The binder covers a largely hydrophobic surface of a STAS/SEC14 domain-containing protein from Polyangiaceae, formed by helices and the strands and loops beside them. It is a minibinder of 63 residues with three helices. All structures and outcomes here come from computation, not measurement.

Target sequence: MEIVYDQPAVVMGWRPPVLVVWWKQSPTLPVVLQVNERGAKIMQGHPGGTIFIVLTSADHGAPERAAANALGQQARALEKHILAHAFIIEGQGLKAGAIRATVKTLHSLTRVIFPWIIAATPEEGILWVARKAKFLSEEEALVILADVKDMKAKAAKG

Starting binder: SDKVIKDDDDIIGLSGASGFFTPEEMIEILEMLLSNDNIELTEDQVKTIKSLIKKHKKLAAAQ

Structure prediction before any mutation:
């Protein structure tokens, strides 16, 4: 997987047609604008559509409202370029469960045209793209899983 | 009946960052959905939102 943006708060990886955004900290507006600009160039420059994977944790602090709005506006603006979306919100316990349930409710209200999942693990989210949404082979999904695990392992050492 | 959410007040549901909110912020967002005259919610959606507000209030009280 090619690393196309690497910051303390975020890593963006690209393995066509899969774009991975890994939030390591609560996003700030300046960082969100950079992620959005780079993501838009990738998605608009890749005919046939992209698989959009976002990885975060229920343990991060809340972003400011402007940052959250900018992320949502970007997903809406690029809706036609998205084949499938996996939103992976890691975390255990009742708080993480309530966050995922709320996010799922909010997503269901938007009526976006692409299939999506709210997942608790990279395995759940990425394998859903292959097994249920059918936008990747299982072999391709396992490669992306390995990429995500490697990305996280390198960050833990650095 | 069932209606598509159609305005910018609904952008929170499209946000890839929506999982970052605290219980207090989740309550605020969910209450805003209930109070926004431009958002049409079904009875089942209202029930679900109210249930989630109660869950987050319980979490906030427990710290």
């Amino acid at each position: 997987m090619e690393i196309v943006y690497d910051q303390p708060a975020v890593v963006m990886g690209w393995r066509p047609p899969v774009l991975v955004v890994w939030w390591k900290q609560s996003p700030t507006l300046p960082v969100v604008l950079q992620v959005n600009e780079r993501g838009a160039k990738i998605m608009q420059g890749h005919p046939g559509g992209t698989i959009f994977i976002v990885l975060t944790s229920a343990d991060h602090g809340a972003p400011e409202r402007a940052a959250a709005n900018a992320l949502g506006q970007q997903a809406r603006a690029l809706e036609k370029h998205i084949l499938a979306h996996a939103f992976i919100i890691e975390g255990q316990g009742l708080k993480a469960g309530a966050i995922r349930a709320t996010v799922k409710t909010l997503h269901s209200l938007t009526r976006v045209i692409f299939p999506w999942i709210i997942a608790a693990t990279p395995e759940e989210g990425i394998l859903w793209v292959a097994r249920k949404a059918k936008f990747l082979s299982e072999e391709e999904a396992l490669v992306i899983l390995a990429d995500v695990k490697d990305m996280k392992a390198k960050a833990a050492k650095g | 009946s069932d209606k598509v959410i159609k305005d910018d007040d609904d952008i929170i549901g499209l946000s890839g960052a929506s999982g970052f909110f605290t219980p207090e912020e989740m309550i605020e967002i969910l209450e805003m959905l209930l109070s926004n005259d431009n958002i049409e919610l079904t009875e089942d959606q209202v029930k679900t939102i109210k249930s989630l507000i109660k869950k987050h209030k319980k979490l906030a009280a427990a710290q």

At the outset, binder Phe20 lies against target Pro27, Thr56, His60 and Pro63, while the binder's second and third helices rest along the target helix that carries Thr102. Each round is compared with the reference, the best design so far.

## Round 1: H56V

H56V comes out behind in the prediction. Binder His56, in the third helix, touches target Ala98 and hydrogen-bonds to Thr102, whereas the valine variant cannot be placed with confidence. Valine's side chain cannot make that bond, which may explain the loss.

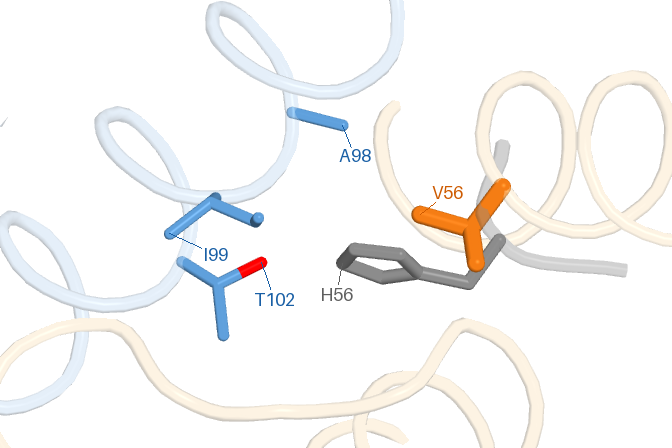
H56V beside target Ala98, Ile99 and Thr102, with the old side chain gray, the new one orange and target residues blue. Throughout, dashed lines are the polar contacts of just the one model drawn; the text follows the consensus of the predictions, so the two can differ.

## Round 2: D9E

D9E comes out level with the reference. Binder Asp9, in the first helix, has no consistent partner, and the longer glutamate only grazes target Gln73. The starting design stays.

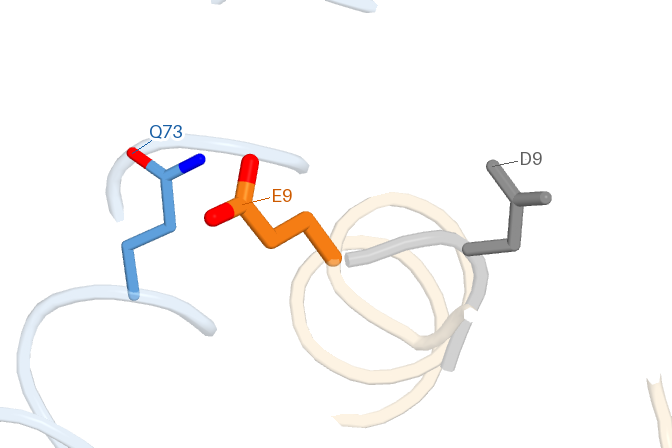
D9E near target Gln73.

## Round 3: I5V

With I5V, the prediction is essentially unchanged. Neither side chain at this binder loop position keeps contact with the target. Binder His56 picks up target Ile99, to no evident benefit.

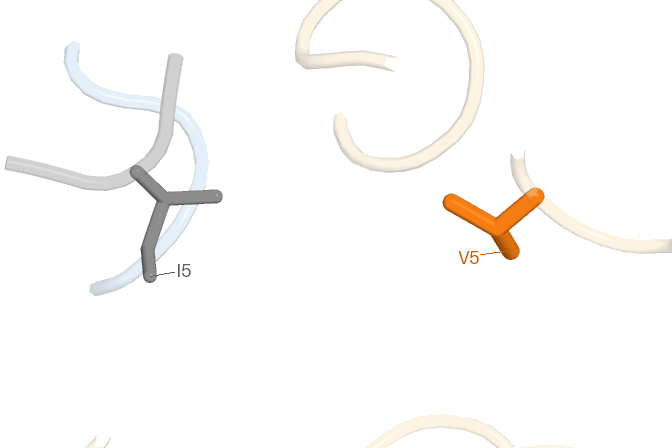
I5V, with the old binder overlaid on the new pose and no target residue close enough to draw.

## Round 4: L14F

L14F also draws level. Binder Leu14 has no regular contact, while phenylalanine reaches from the first helix to target Ala75, Thr110, Val112 and Phe114. An aromatic ring seems suited to this mostly nonpolar patch, so the contacts leave the tie unexplained.

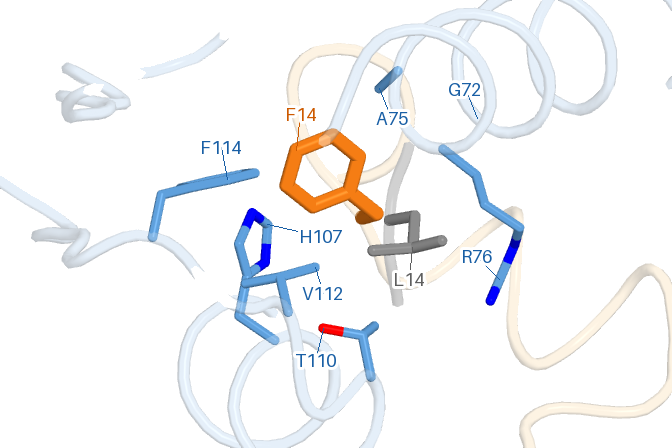
L14F among target Ala75, Thr110, Val112 and Phe114.

## Round 5: L52T

The prediction puts L52T behind. Binder Leu52, in the third helix, rests against target Ala101, Thr102 and Thr105; with threonine, the binder's placement becomes uncertain. The shorter, more polar side chain probably covers those methyl groups less well.

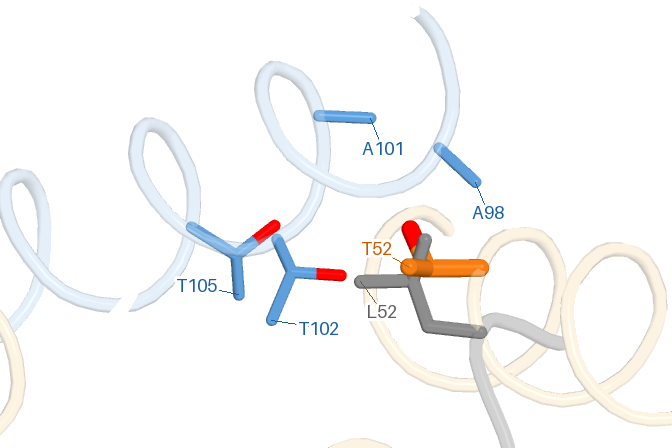
L52T facing target Ala101, Thr102 and Thr105.

## Round 6: I5R

I5R makes no appreciable difference. Arginine finds no lasting partner either, suggesting that binder position 5 lies outside the interface. Elsewhere, binder Ile11 meets target Thr110 and binder Leu33 meets target Leu106, but the reference stands.

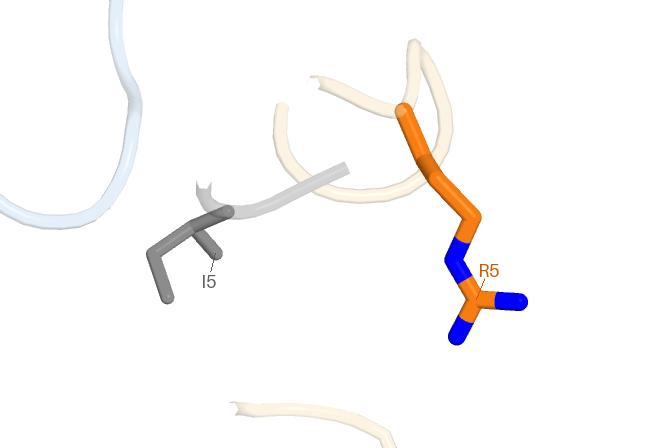
I5R, with the old binder overlaid on the new pose and no target residue in range.

## Round 7: V4E+L14R+F21E

V4E+L14R+F21E comes out far behind, and no reliable model of the complex emerges. Of the replaced binder residues, only Phe21 has a steady contact, with target Ala68. Trading hydrophobic side chains for charges could disturb the interface or the binder's fold, but no single mutation can be blamed.

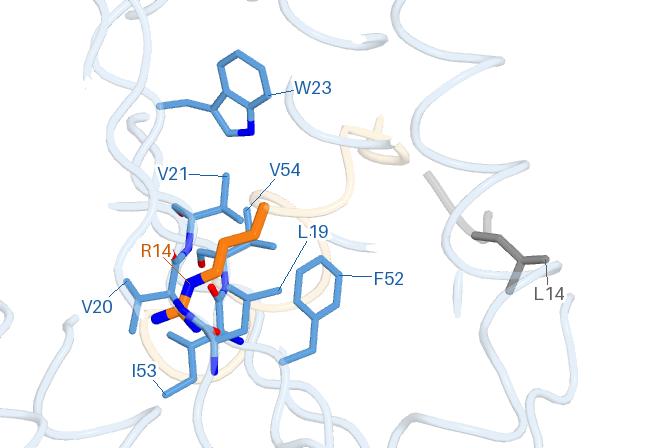
L14R, with the variant overlaid on the earlier design's pose, near target Val21, Trp23, Phe52 and Val54.

## Round 8: I12L

I12L comes out ahead in the prediction and becomes the reference. Binder Ile12 holds no steady contact, but leucine settles against target Ala75, Arg76, Thr110 and Val112. The two side chains are isomers, so shape is the likely reason: leucine branches farther from the backbone and is also better suited to a helix.

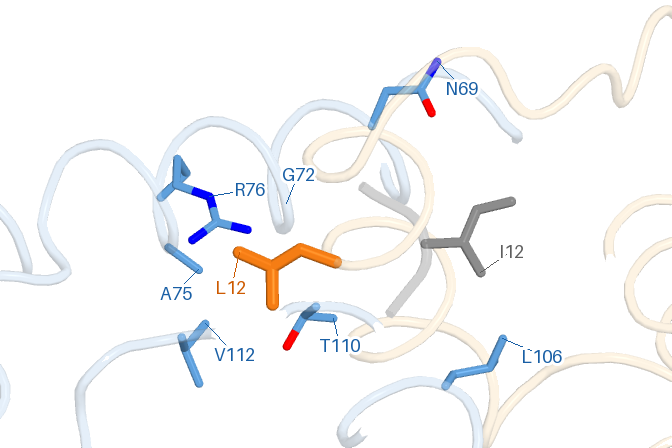
I12L against target Ala75, Arg76, Thr110 and Val112.

## Round 9: S15T+F20M+E25K

S15T+F20M+E25K ties with the new reference. Binder Thr15 keeps serine's contacts with target Leu106 and His107, and Lys25, like the glutamate, only skims target Ala62. Binder Met20 brushes the target's His60 to Pro63 loop, giving up phenylalanine's broad packing and its backbone hydrogen bond with Ala62. Binder Ile29 gains target Leu106, so losses and gains may cancel.

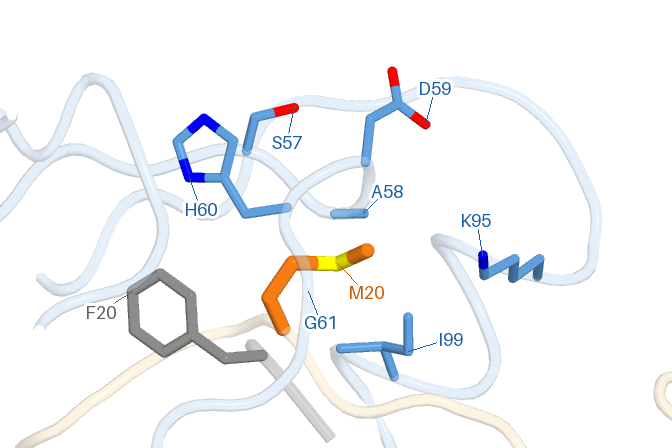
F20M near target Ala58, His60, Gly61 and Ile99.

## Round 10: S18L

S18L falls behind. Binder Ser18, in the first helix, lightly touches target Ile99, Val103 and Leu106, yet leucine finds no stable contact. Binder Asp9, Leu12 and Phe21 lose target Arg76, Ala75 and Pro63, respectively, suggesting that the added bulk shifts the helix.

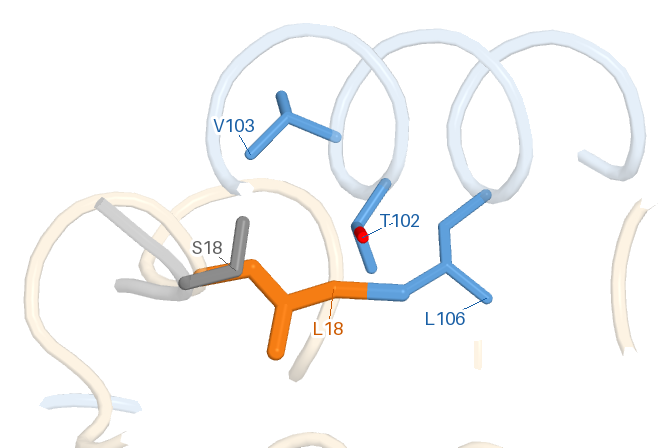
S18L near target Thr102, Val103 and Leu106.

## Round 11: S18Y

S18Y likewise comes out behind. Tyrosine does find partners, in target Trp23, Leu71 and Phe87, and binder Phe21 gains target Ala62, but binder Asp9 again loses target Arg76. Taken with the leucine result, this suggests that a small residue at position 18 seats the helix better.

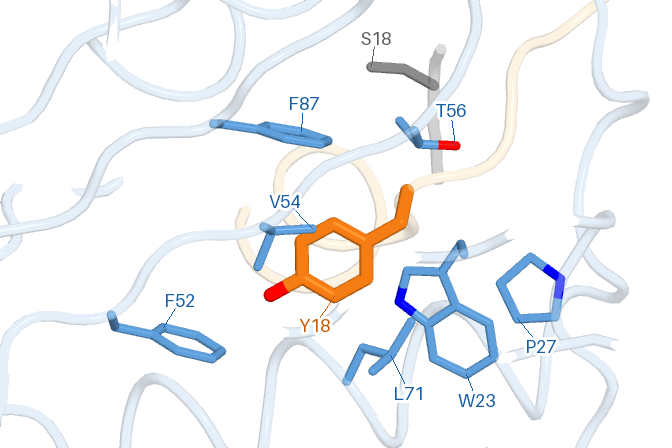
S18Y by target Trp23, Leu71 and Phe87, with the old binder overlaid on the new pose.

## Round 12: K3Y

For K3Y, the prediction is a draw. Binder Lys3, in the N-terminal loop, grazes target Arg65, and tyrosine lies against it more fully. Aromatic rings pair well with arginine, but this contact appears to add little, and I12L remains the only mutation retained.

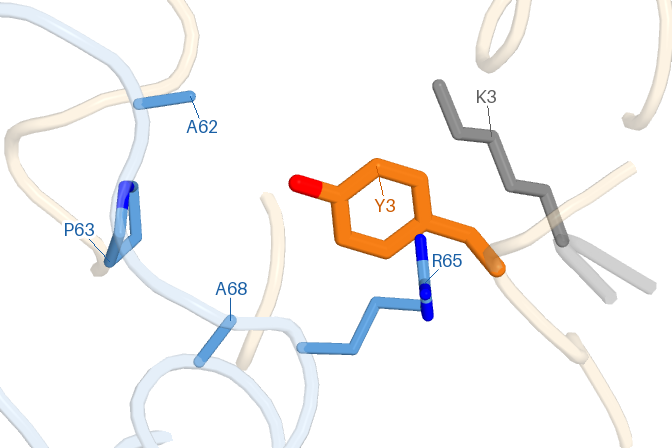
K3Y next to target Arg65.

## Round 13: K3A+F20L+I29T

K3A+F20L+I29T ends up behind. Binder Ala3 drops the faint contact with target Arg65, and Thr29 sits closer against target Leu106 than isoleucine does. Binder Leu20 keeps the backbone bond with target Ala62, but exchanges the ring's partners, including Trp23, Pro27 and Pro63, for Ala58 and Ile99. Binder Phe21 also loses target Pro63. Reduced packing here is a plausible cause, though the mutations are not separated.

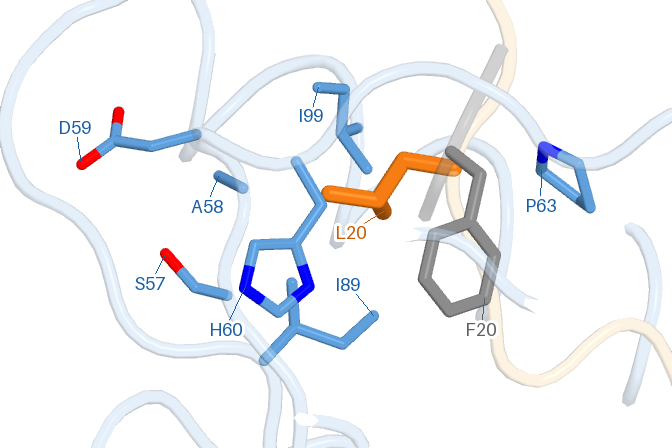
F20L near target Ala58, His60, Pro63 and Ile99.

## Round 14: D8E+S15V+G16L

D8E+S15V+G16L comes out far ahead in the prediction, and all three join I12L in the reference. Binder Asp8 only skirts the target, whereas the longer glutamate lies against target Thr110 and Arg111 and forms a salt bridge with the latter. Binder Val15 adds target Phe87 to serine's partners, Leu106 and His107. Binder Leu16 firms up glycine's faint contact with target Leu71.

Nearby, binder Ser18 gains target Trp23 and a backbone hydrogen bond to target Thr56. Binder Phe20 leaves target Trp23 and Pro27, and binder Asp9 leaves target Arg76. Better hydrophobic burial, charge pairing and a steadier helix without glycine could all contribute, so the credit belongs to the set.

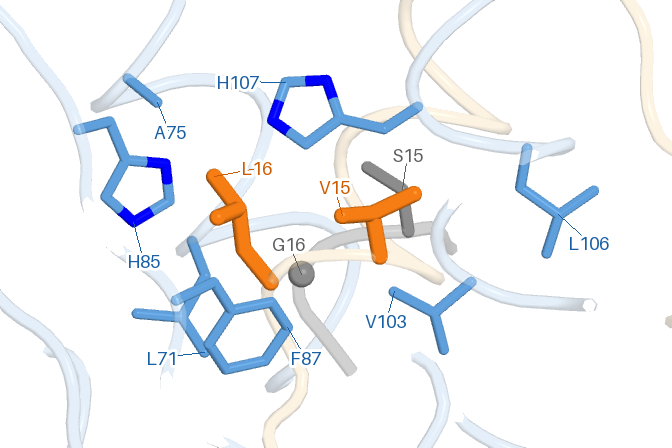
S15V and G16L among target Leu71, Phe87, Leu106 and His107.

## Round 15: D2Y+G19L+F20Y

The prediction places D2Y+G19L+F20Y far behind. Binder Tyr2, unlike the aspartate, engages the target, hydrogen-bonding to its backbone from Pro63 to Arg65. Binder Leu19 reaches target Thr56, Phe87 and Ile89, which glycine does not. Binder Tyr20 shifts from target Thr56, Ile89, Ile99 and Val103 toward Pro27 and the His60 to Pro63 loop.

Binder Asp10 gains a salt bridge with target Arg65, but binder Glu8 loses target Thr110, and binder Ser18 loses target Trp23 and a backbone bond to His60. Larger neighbours at positions 19 and 20 may crowd the site, though the individual effects are unknown.

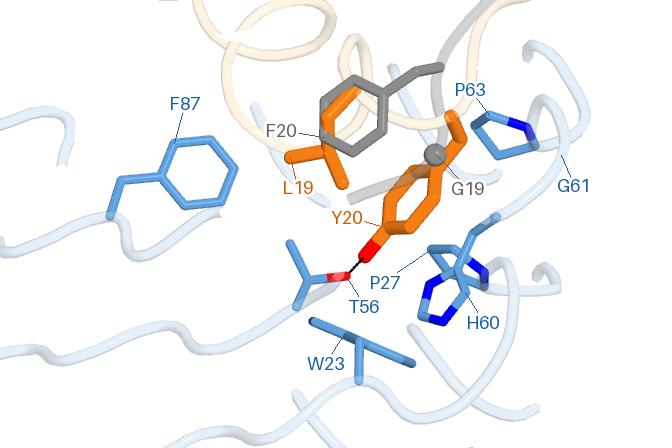
G19L and F20Y near target Pro27, Thr56, Pro63 and Phe87.

## Round 16: Q45E

Q45E trails the reference. Binder Gln45, in the third helix, grazes target Ser108 and Leu109, and glutamate presses closer to Leu109. Binder Asp9 regains target Arg76, but binder Glu8 loses its packing against target Arg111. That loss, or a charge beside a nonpolar side chain, may account for the result.

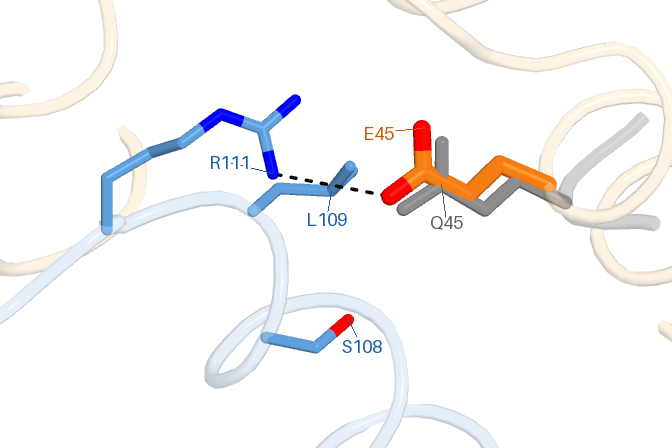
Q45E near target Ser108, Leu109 and Arg111.

## Round 17: G19V

G19V comes out ahead and is carried forward. Binder Gly19 only brushes the target loops around Pro27 and His60, while valine nestles against target Thr56, Phe87 and Ile89. Binder Asp9, Leu16 and Ala17 gain target Arg76, Phe87 and Leu71, respectively, although binder Leu12, Ala17 and Ser18 lose target Gly72, Pro63 and Trp23.

A compact hydrophobic side chain probably fills space that glycine leaves empty. Leucine reaches the same residues in round 15, but its accompanying mutations prevent a direct comparison.

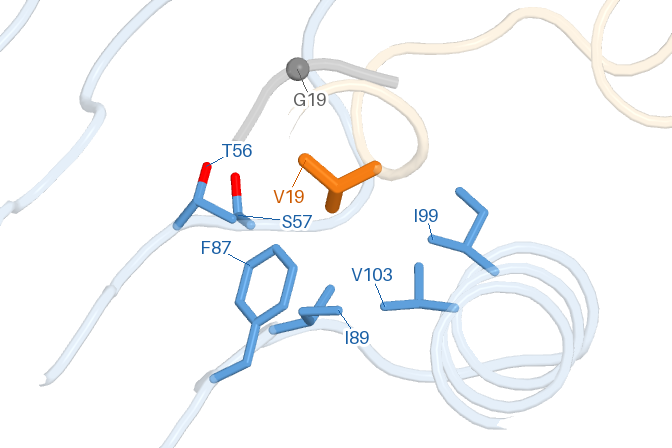
G19V against target Thr56, Phe87 and Ile89, with the old binder overlaid on the new pose.

## What the predictions favor

The best design carries D8E+I12L+S15V+G16L+G19V, all in the first helix. It comes out far ahead of the start, with a confidently predicted interface.

Final binder: SDKVIKDEDDILGLVLASVFFTPEEMIEILEMLLSNDNIELTEDQVKTIKSLIKKHKKLAAAQ

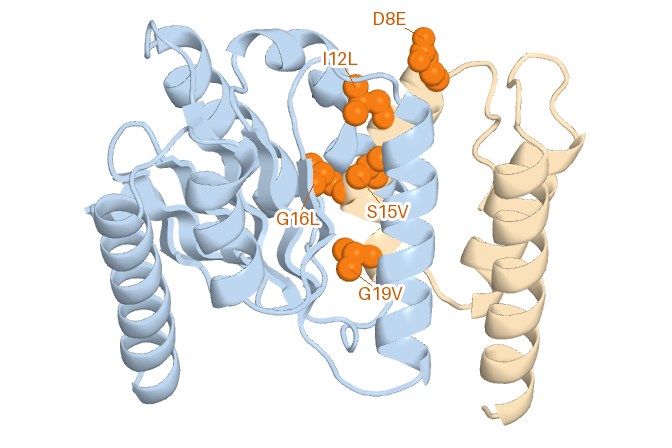
The whole final complex, with the target pale blue, the binder pale orange and the side chains that differ from the start as orange spheres.

The predictions favor aliphatic side chains along the binder's first helix: Leu12 against target Ala75 and Val112, and Val15, Leu16 and Val19 around target Phe87. Binder Phe20 adds a ring against target Trp23, Pro27 and Pro63, while acidic Glu8 and Asp9 pair with target Arg111 and Arg76. Of these choices, only Leu12 and Val19 show a gain on their own.

Along the target's Thr102 helix, the modelled interface rests on hydrophobic binder residues, including Met26, Leu30, Leu33 and Leu52, and on the hydrogen bond from binder His56.

The predictions argue against bulk at binder position 18, threonine at 52, valine at 56, glutamate at 45, and charging positions 4, 14 and 21 together. The single changes at positions 3 and 5 make little difference, and extra contacts alone do not ensure stronger predicted binding.